# Shaping a minibinder against a phage tail terminator

The starting design is a 63-residue helical minibinder with no reliably predicted position on its target, a phage tail terminator family protein from Thermobacillus.

Target, possibly a single domain: MSEPQNVSINDVRQAVHAALAECFPDVPVLDGEPPEETSPPYFVVQLLESGHVQELGRRYQRQYPFSIQYVDPDAGNEDRYDMADHLSDVLQWIEAAGRPVRGTGMKFRIENQILHFSVEYRIRVWKPVQPDPAMQTLDLKEGVK

Starting binder: QETYTFEDLAAAKAVLNALDPDGADGDPEAFIRARREYMRMLRVFKAQNRGSLREFRRYLRAQ

Structure prediction before any mutation:
């Protein structure tokens, strides 16, 4: 089983969006910057600084951290805690490019009536890839908006 | 449009809780499908105003 190294950053990003949209179809999922007229509730998904880490030998791990904001000023904090529990269940496993990918490093905080939820997805690369994604600033992947 | 009771939600939650996607014989795809169904049922339940999630959590603790 040596073939599937082909879960890209966009595959993971799309999987996060899809998981939220499937599980919360009444809550729009925005990619970064919300339009000015967006009415709550909504999610804002942002890909944070990605990593590319050499493990042992020629095995590499790509690290894709995400921030999910749940914006609903009319909700109470009990509702936000309930959402954090739901997000943990939803994002524990997502399906990227037809493959299950596990979420790790989950944590949340509530600040200014916004739930900020963090999760990281780690992708193993079976063979070394030229390190041009890790050696270069990836324009599209660095500032998902 | 379907309607759901606390018992319906609890049964779906039980299916989800019985799965251990991180276990040695875990099936993450089955977990994803069960979660998708449970969350769909929750959405329908909330839209129908048939009780709060707080009351549902209390129901689960009493089981």
């Amino acid at each position: 089983m040596s073939e599937p190294q082909n879960v890209s950053i966009n595959d993971v990003r799309q999987a996060v969006h899809a998981a939220l949209a499937e599980c919360f179809p009444d809550v729009p999922v925005l990619d970064g910057e919300p339009p000015e007229e967006t009415s709550p509730p909504y999610f804002v998904v942002q890909l944070l600084e990605s990593g590319h880490v050499q493990e042992l030998g020629r095995r590499y791990q790509r690290q894709y951290p995400f921030s999910i904001q749940y914006v609903d000023p009319d909700a109470g904090n009990e509702d936000r805690y309930d959402m954090a529990d739901h997000l943990s269940d939803v994002l524990q496993w997502i399906e990227a490019a037809g493959r299950p990918v596990r979420g790790t490093g989950m944590k949340f905080r509530i600040e200014n009536q916004i739930l900020h939820f963090s999760v990281e997805y780690r992708i193993r690369v079976w063979k070394p890839v030229q390190p041009d994604p890790a050696m270069q600033t990836l324009d599209l992947k660095e500032g998902v908006k | 449009q379907e309607t759901y009771t606390f018992e319906d939600l609890a049964a779906a939650k039980a299916v989800l809780n019985a799965l251990d996607p991180d276990g040695a014989d875990g099936d993450p795809e089955a977990f994803i499908r069960a979660r998708r169904e449970y969350m769909r049922m929750l959405r329908v339940f909330k839209a129908q105003n048939r009780g709060s999630l707080r009351e549902f959590r209390r129901y689960l603790r009493a089981q």

All structures here, and all verdicts on binding, come from computation rather than experiment. Mutations are always in the binder, and each variant is built on the current lead and compared with it.

## Binder helix 2

Q: With no established contacts for M39 or R43, what does M39Y+R43W do?

A: The modelled interaction gets stronger, and this variant becomes the current lead. Y39 packs against target C23, H86, D89 and V90 and hydrogen-bonds to D89, while W43 covers target F24, P25, V27 and M83. Broad rings probably suit this largely nonpolar surface, though their individual contributions are unknown.

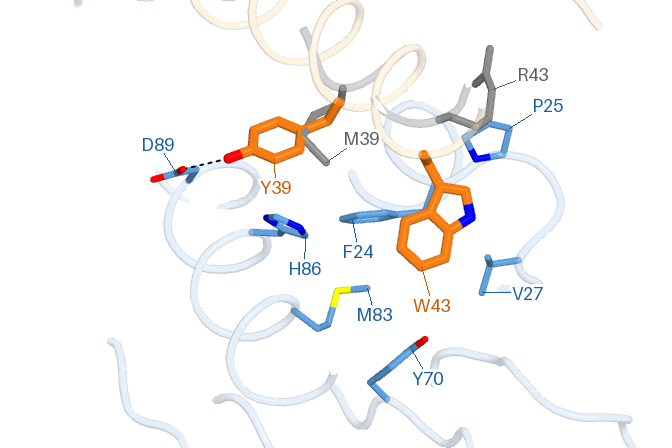
M39Y+R43W near target F24, P25, H86 and D89, with old side chains gray, new ones orange and target residues blue. These views use one predicted model apiece and draw its polar contacts as dashes; some don't hold up in repeat predictions, and the text doesn't count them.

Q: Binder I32 rests against target W93, I94, E95 and P100. How does its isomer fare in I32L?

A: It is predicted to impair binding. L32 keeps only W93, and binder E29 leaves target P100. Isoleucine branches closer to the backbone, and that shape seems to fit better.

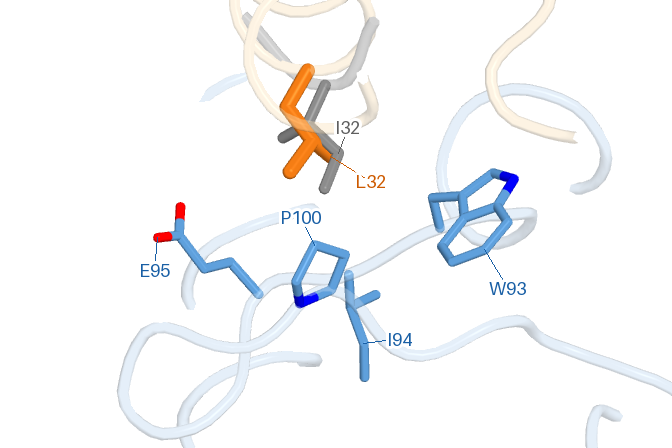
I32L beside target W93, I94, E95 and P100.

## Helix 3 and the acidic patch

Q: Binder R54 forms a salt bridge with target E78. What follows from R54N?

A: The variant scores level with the current lead and is not kept. N54 hydrogen-bonds to E78, so a neutral polar partner may suffice.

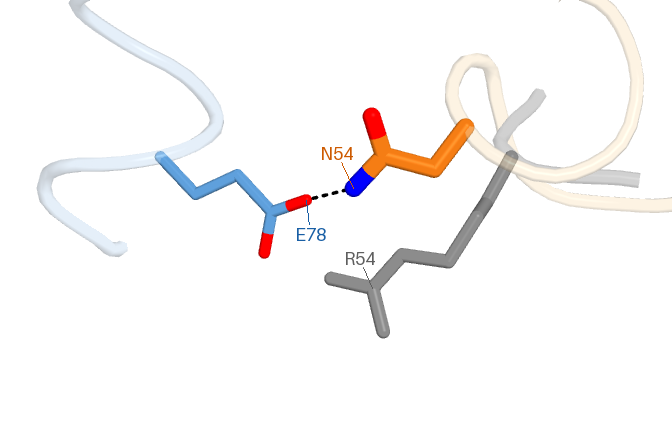
R54N beside target E78.

Q: Binder L53 grazes target D82 and H86, and R57 forms a salt bridge with D82. What about L53K+R57F?

A: The pair is expected to reduce affinity. Neither new side chain holds a lasting contact. Losing the charge pair with D82 is a plausible cause, but L53K may contribute.

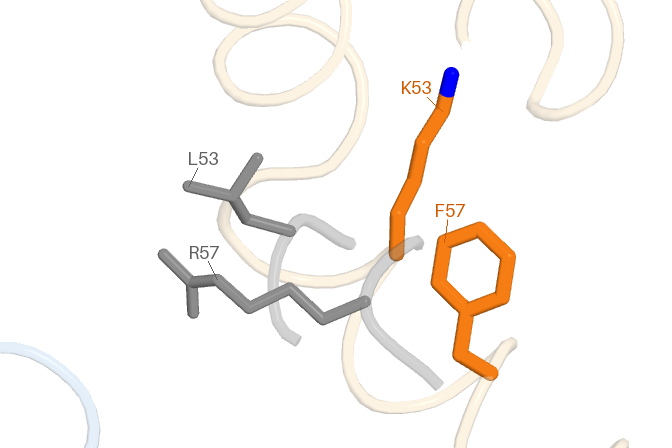
L53K+R57F, with the old binder laid onto the new pose and no target residue near enough to draw.

## The loop before helix 2, with position 42

Q: Binder D22 forms a salt bridge with target R102, while L42 brushes target H86. What does D22N+L42S bring?

A: The modelled interaction gets weaker, and the binder's placement becomes uncertain. Asparagine lacks the charge to pair with R102, and serine offers less packing than leucine; either could matter.

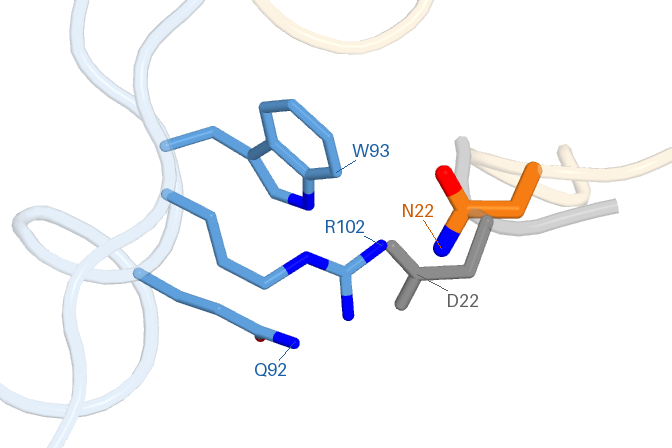
D22N near target Q92, W93 and R102.

Q: With those same contacts to R102 and H86 in play, how does D22Y+L42S compare?

A: It scores below the current lead. Y22 packs and hydrogen-bonds with target W93, but binder P21 and P28 lose that ring, and S42 makes no stable contact. Both variants remove the salt bridge and introduce S42, so the cause remains open.

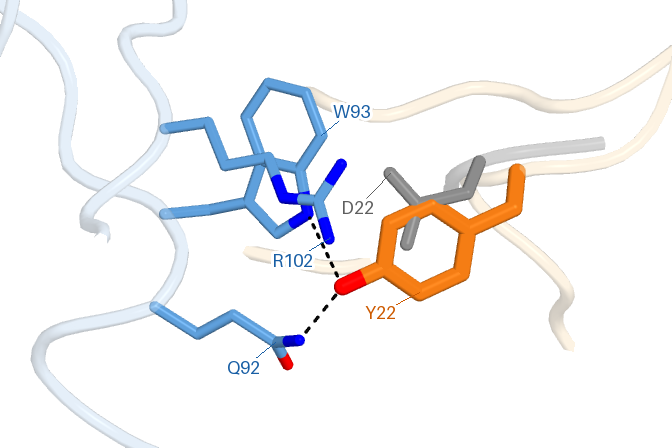
D22Y near target Q92, W93 and R102.

## Along the face of helix 2

Q: Binder I32 sits on the target's W93 patch, and R40 lies against target P25. What happens with I32V+R40D?

A: The pair is predicted to impair binding severely, leaving no dependable pose. Valine may underfill the patch, and aspartate puts a negative charge near target E22.

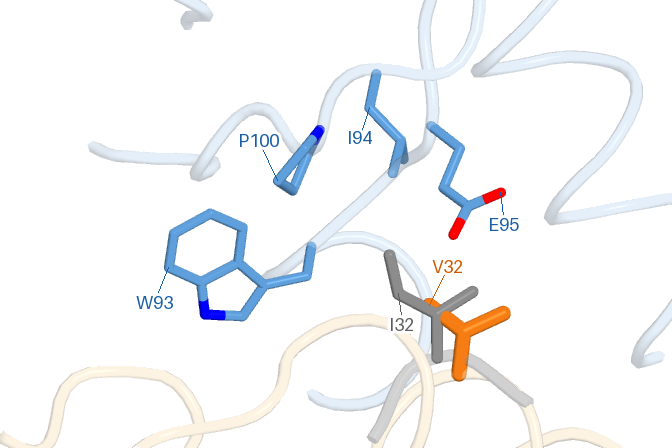
I32V, from I32V+R40D, beside target W93, I94, E95 and P100.

Q: And I32V+R40K, which alters the same contacts but retains the positive charge?

A: This scores far below the current lead, again without a settled pose. Charge reversal cannot explain both results. Suspicion falls on the shared valine, although it is never tested alone.

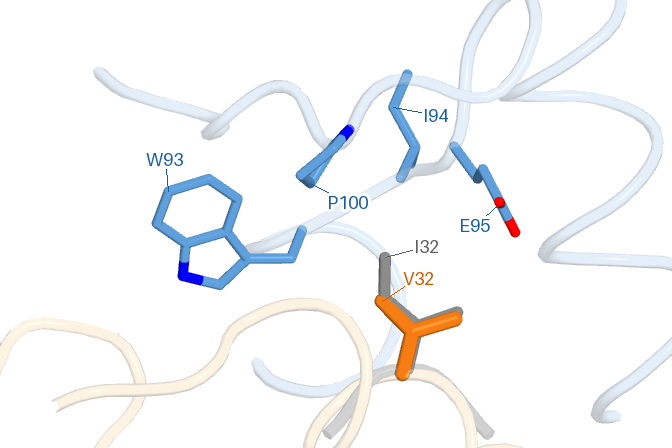
I32V, from I32V+R40K, beside target W93, I94, E95 and P100.

Q: Binder Y39 packs around target C23 and hydrogen-bonds to D89, while K46 has no regular partner. What comes of Y39F+K46I?

A: Predicted binding is essentially unchanged, and the current lead stays. F39 packs against target C23, F24, H86 and V90, and I46 stays unengaged. The ring appears more important than its hydroxyl, though a new salt bridge from binder K13 to target D89 may compensate.

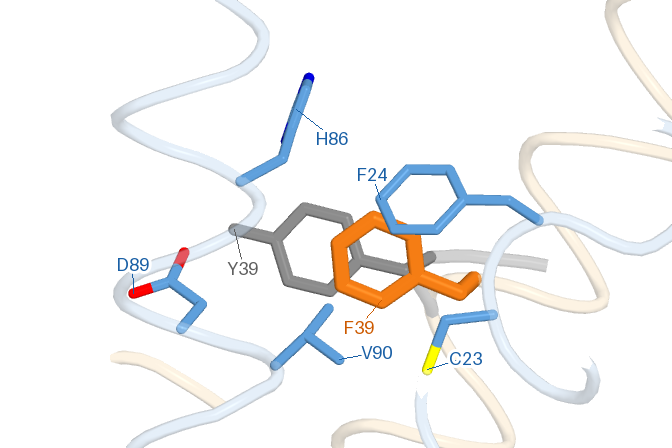
Y39F among target C23, F24, H86, D89 and V90.

Q: Binder F31 leans on target Q92 and W93, and R40 on target P25. What is the effect of F31Y+R40W?

A: It is expected to enhance affinity, and both mutations carry forward. Y31 keeps W93 and adds hydrogen bonds to Q92 and the target's D89 backbone. W40 has no consistent contact, and binder W43 shifts toward target D26. The new hydroxyl is an attractive explanation, but neither mutation is isolated.

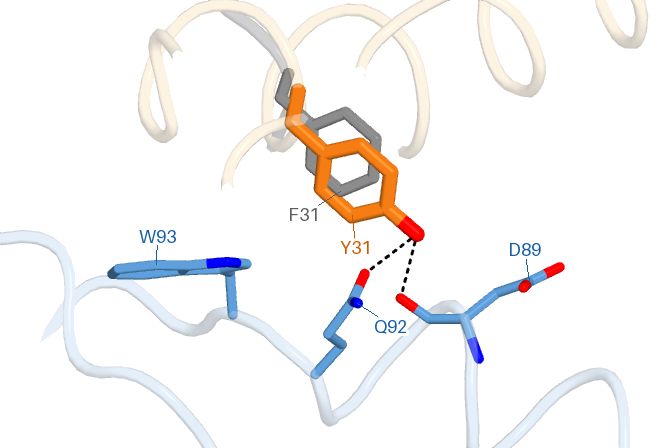
F31Y beside target D89, Q92 and W93.

Q: Binder P21 touches target W93, and Y39 nestles among target C23, F24, H86, D89 and V90. Where does P21A+Y39R lead?

A: The modelled interaction gets much weaker, with no reliable placement. Arginine probably substitutes poorly for a ring in this partly nonpolar site, and losing proline may also loosen the loop.

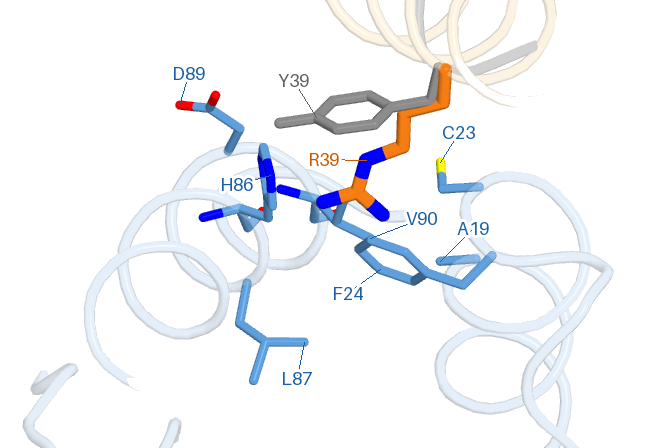
Y39R near target C23, H86, D89 and V90, with the variant laid onto the earlier design's pose.

Q: Binder R35 packs against target V90 and hydrogen-bonds to the backbone of V90 and W93. What does R35H do?

A: It is predicted to impair binding greatly, and the pose becomes uncertain. Histidine's rigid ring may fit badly against this stretch of backbone.

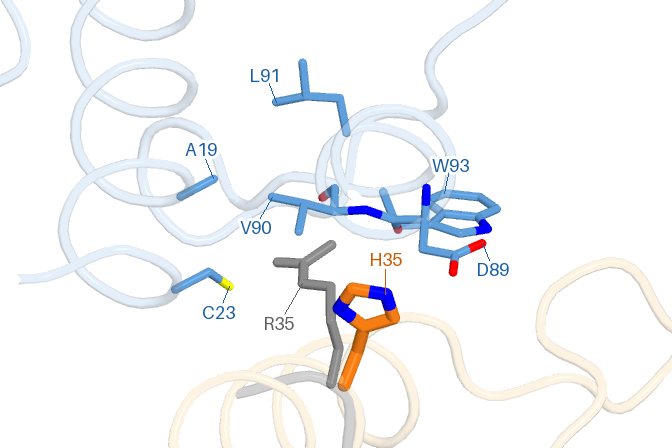
R35H near target D89, V90, L91 and W93.

Q: Starting from those same R35 contacts with V90 and W93, what about R35N?

A: It scores far above the current lead and replaces it. N35 hydrogen-bonds to the target's D89 backbone, while binder R36 gains target A19 and C23, and I32 gains target P100. Arginine's length is evidently dispensable. A compact amide may let neighbors settle closer while making a bond that histidine is poorly shaped for.

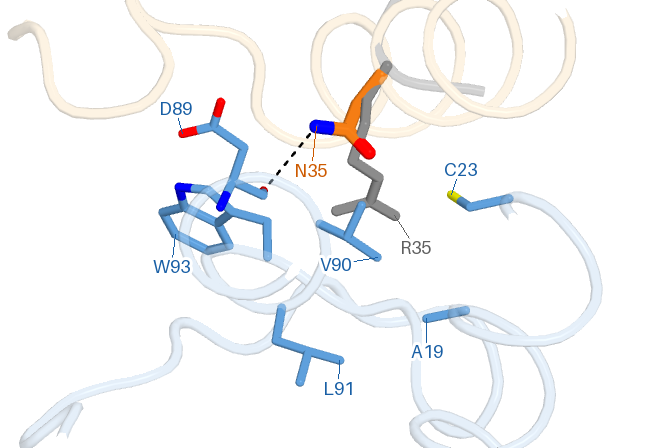
R35N near target D89, V90, L91 and W93.

## The arginines of helix 3

Q: Binder R54 and R57 form salt bridges with target E78 and D82, respectively. How does R54Q+R57G fare?

A: The pair is expected to reduce affinity sharply. Q54 still touches E78, but G57 has no persistent contact. Since R54N was tolerated earlier, position 57 is the likelier cause, through lost charge or glycine destabilizing the helix.

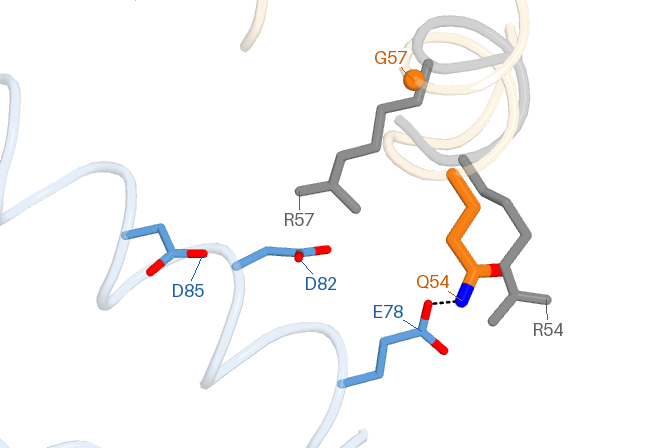
R54Q+R57G near target E78, D82 and D85.

## The middle and start of helix 2

Q: Binder Y39 contacts target C23, H86, D89 and V90, and W40 now lies on target E22 and P25. What follows from Y39S+W40R?

A: The modelled interaction becomes far weaker. S39 retains only C23, R40 merely skims the surface, and binder W43 loses target P25. Earlier leads carried R40, so the missing ring at 39 is the stronger suspect.

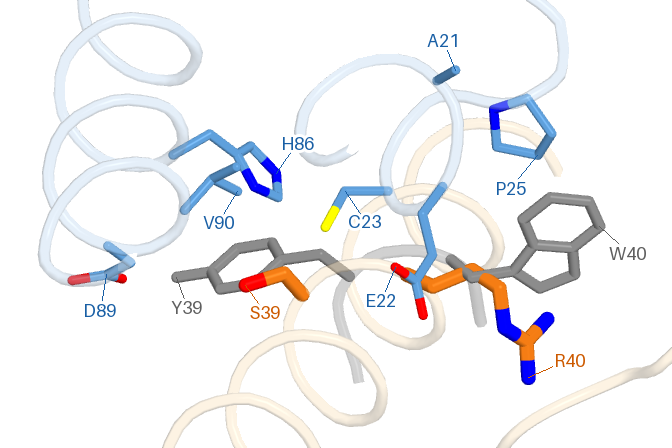
Y39S+W40R near target E22, C23, P25, H86 and V90.

Q: Binder P28 rests on target W93 and P100, while Y38 has no enduring target contact. What does P28E+Y38V do?

A: It is predicted to impair binding badly, and no trustworthy pose remains. The contacts alone do not reveal which mutation is responsible.

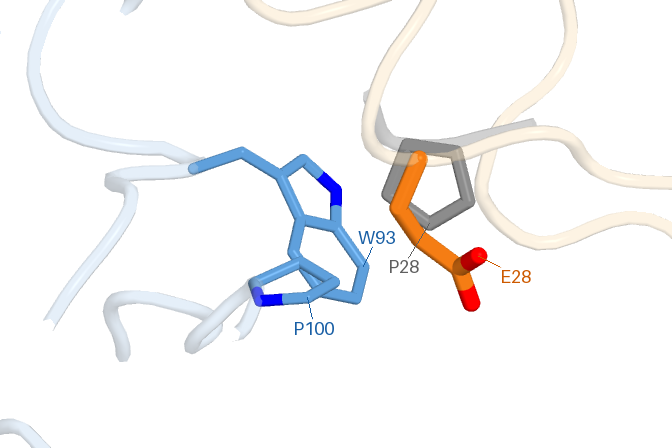
P28E, from P28E+Y38V, beside target W93 and P100.

Q: P28 touches target W93 and P100, and its neighbor E29 also touches P100. What about P28E+E29L?

A: The variant scores about the same as the current lead and is not adopted. E28 preserves proline's contacts, and L29 packs against target E95 and P100. Unless L29 is compensating, this points to Y38V as the earlier problem, perhaps because Y38 supports the binder's fold.

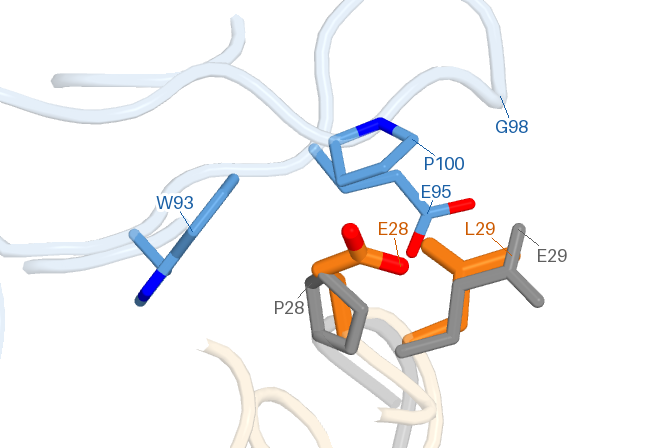
P28E+E29L near target W93, E95 and P100.

## What this target wants

The best design carries F31Y+R35N+M39Y+R40W+R43W. It scores far above the start, with a confidently predicted interface.

Final binder: QETYTFEDLAAAKAVLNALDPDGADGDPEAYIRANREYYWMLWVFKAQNRGSLREFRRYLRAQ

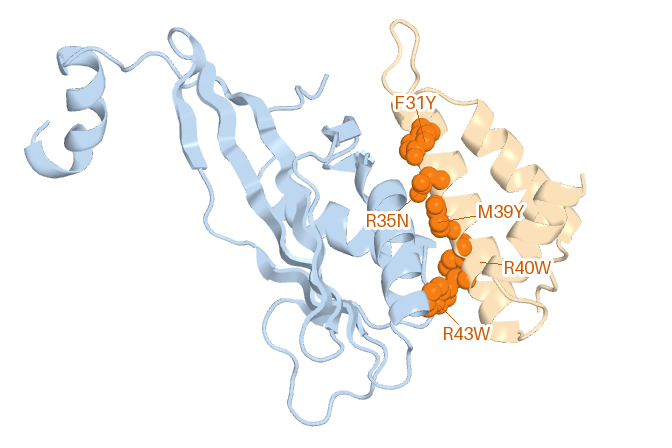
The final complex, with the target pale blue, the binder pale orange and side chains that differ from the start as orange spheres.

The predictions favor an interface carried by binder helix 2. Position 39 suits an aromatic ring, tyrosine or phenylalanine, against target C23, H86 and V90, with tryptophans at 40 and 43 around target P25. By target W93, they favor isoleucine at 32 and a ring at 31, where tyrosine also bonds to target Q92. The clearest single gain is asparagine at 35, bonded to the target's backbone, with binder R36 alongside pairing with target E22.

At the edges, the models favor keeping binder D22 opposite target R102 and binder R57 opposite target D82, although neither is tested alone. Position 54 accepts arginine or asparagine beside target E78.

The predictions argue against leucine at 32 and histidine at 35. With less certainty, because these mutations came in pairs, they also discourage valine at 32 or 38, serine or arginine at 39, serine at 42, and phenylalanine or glycine at 57.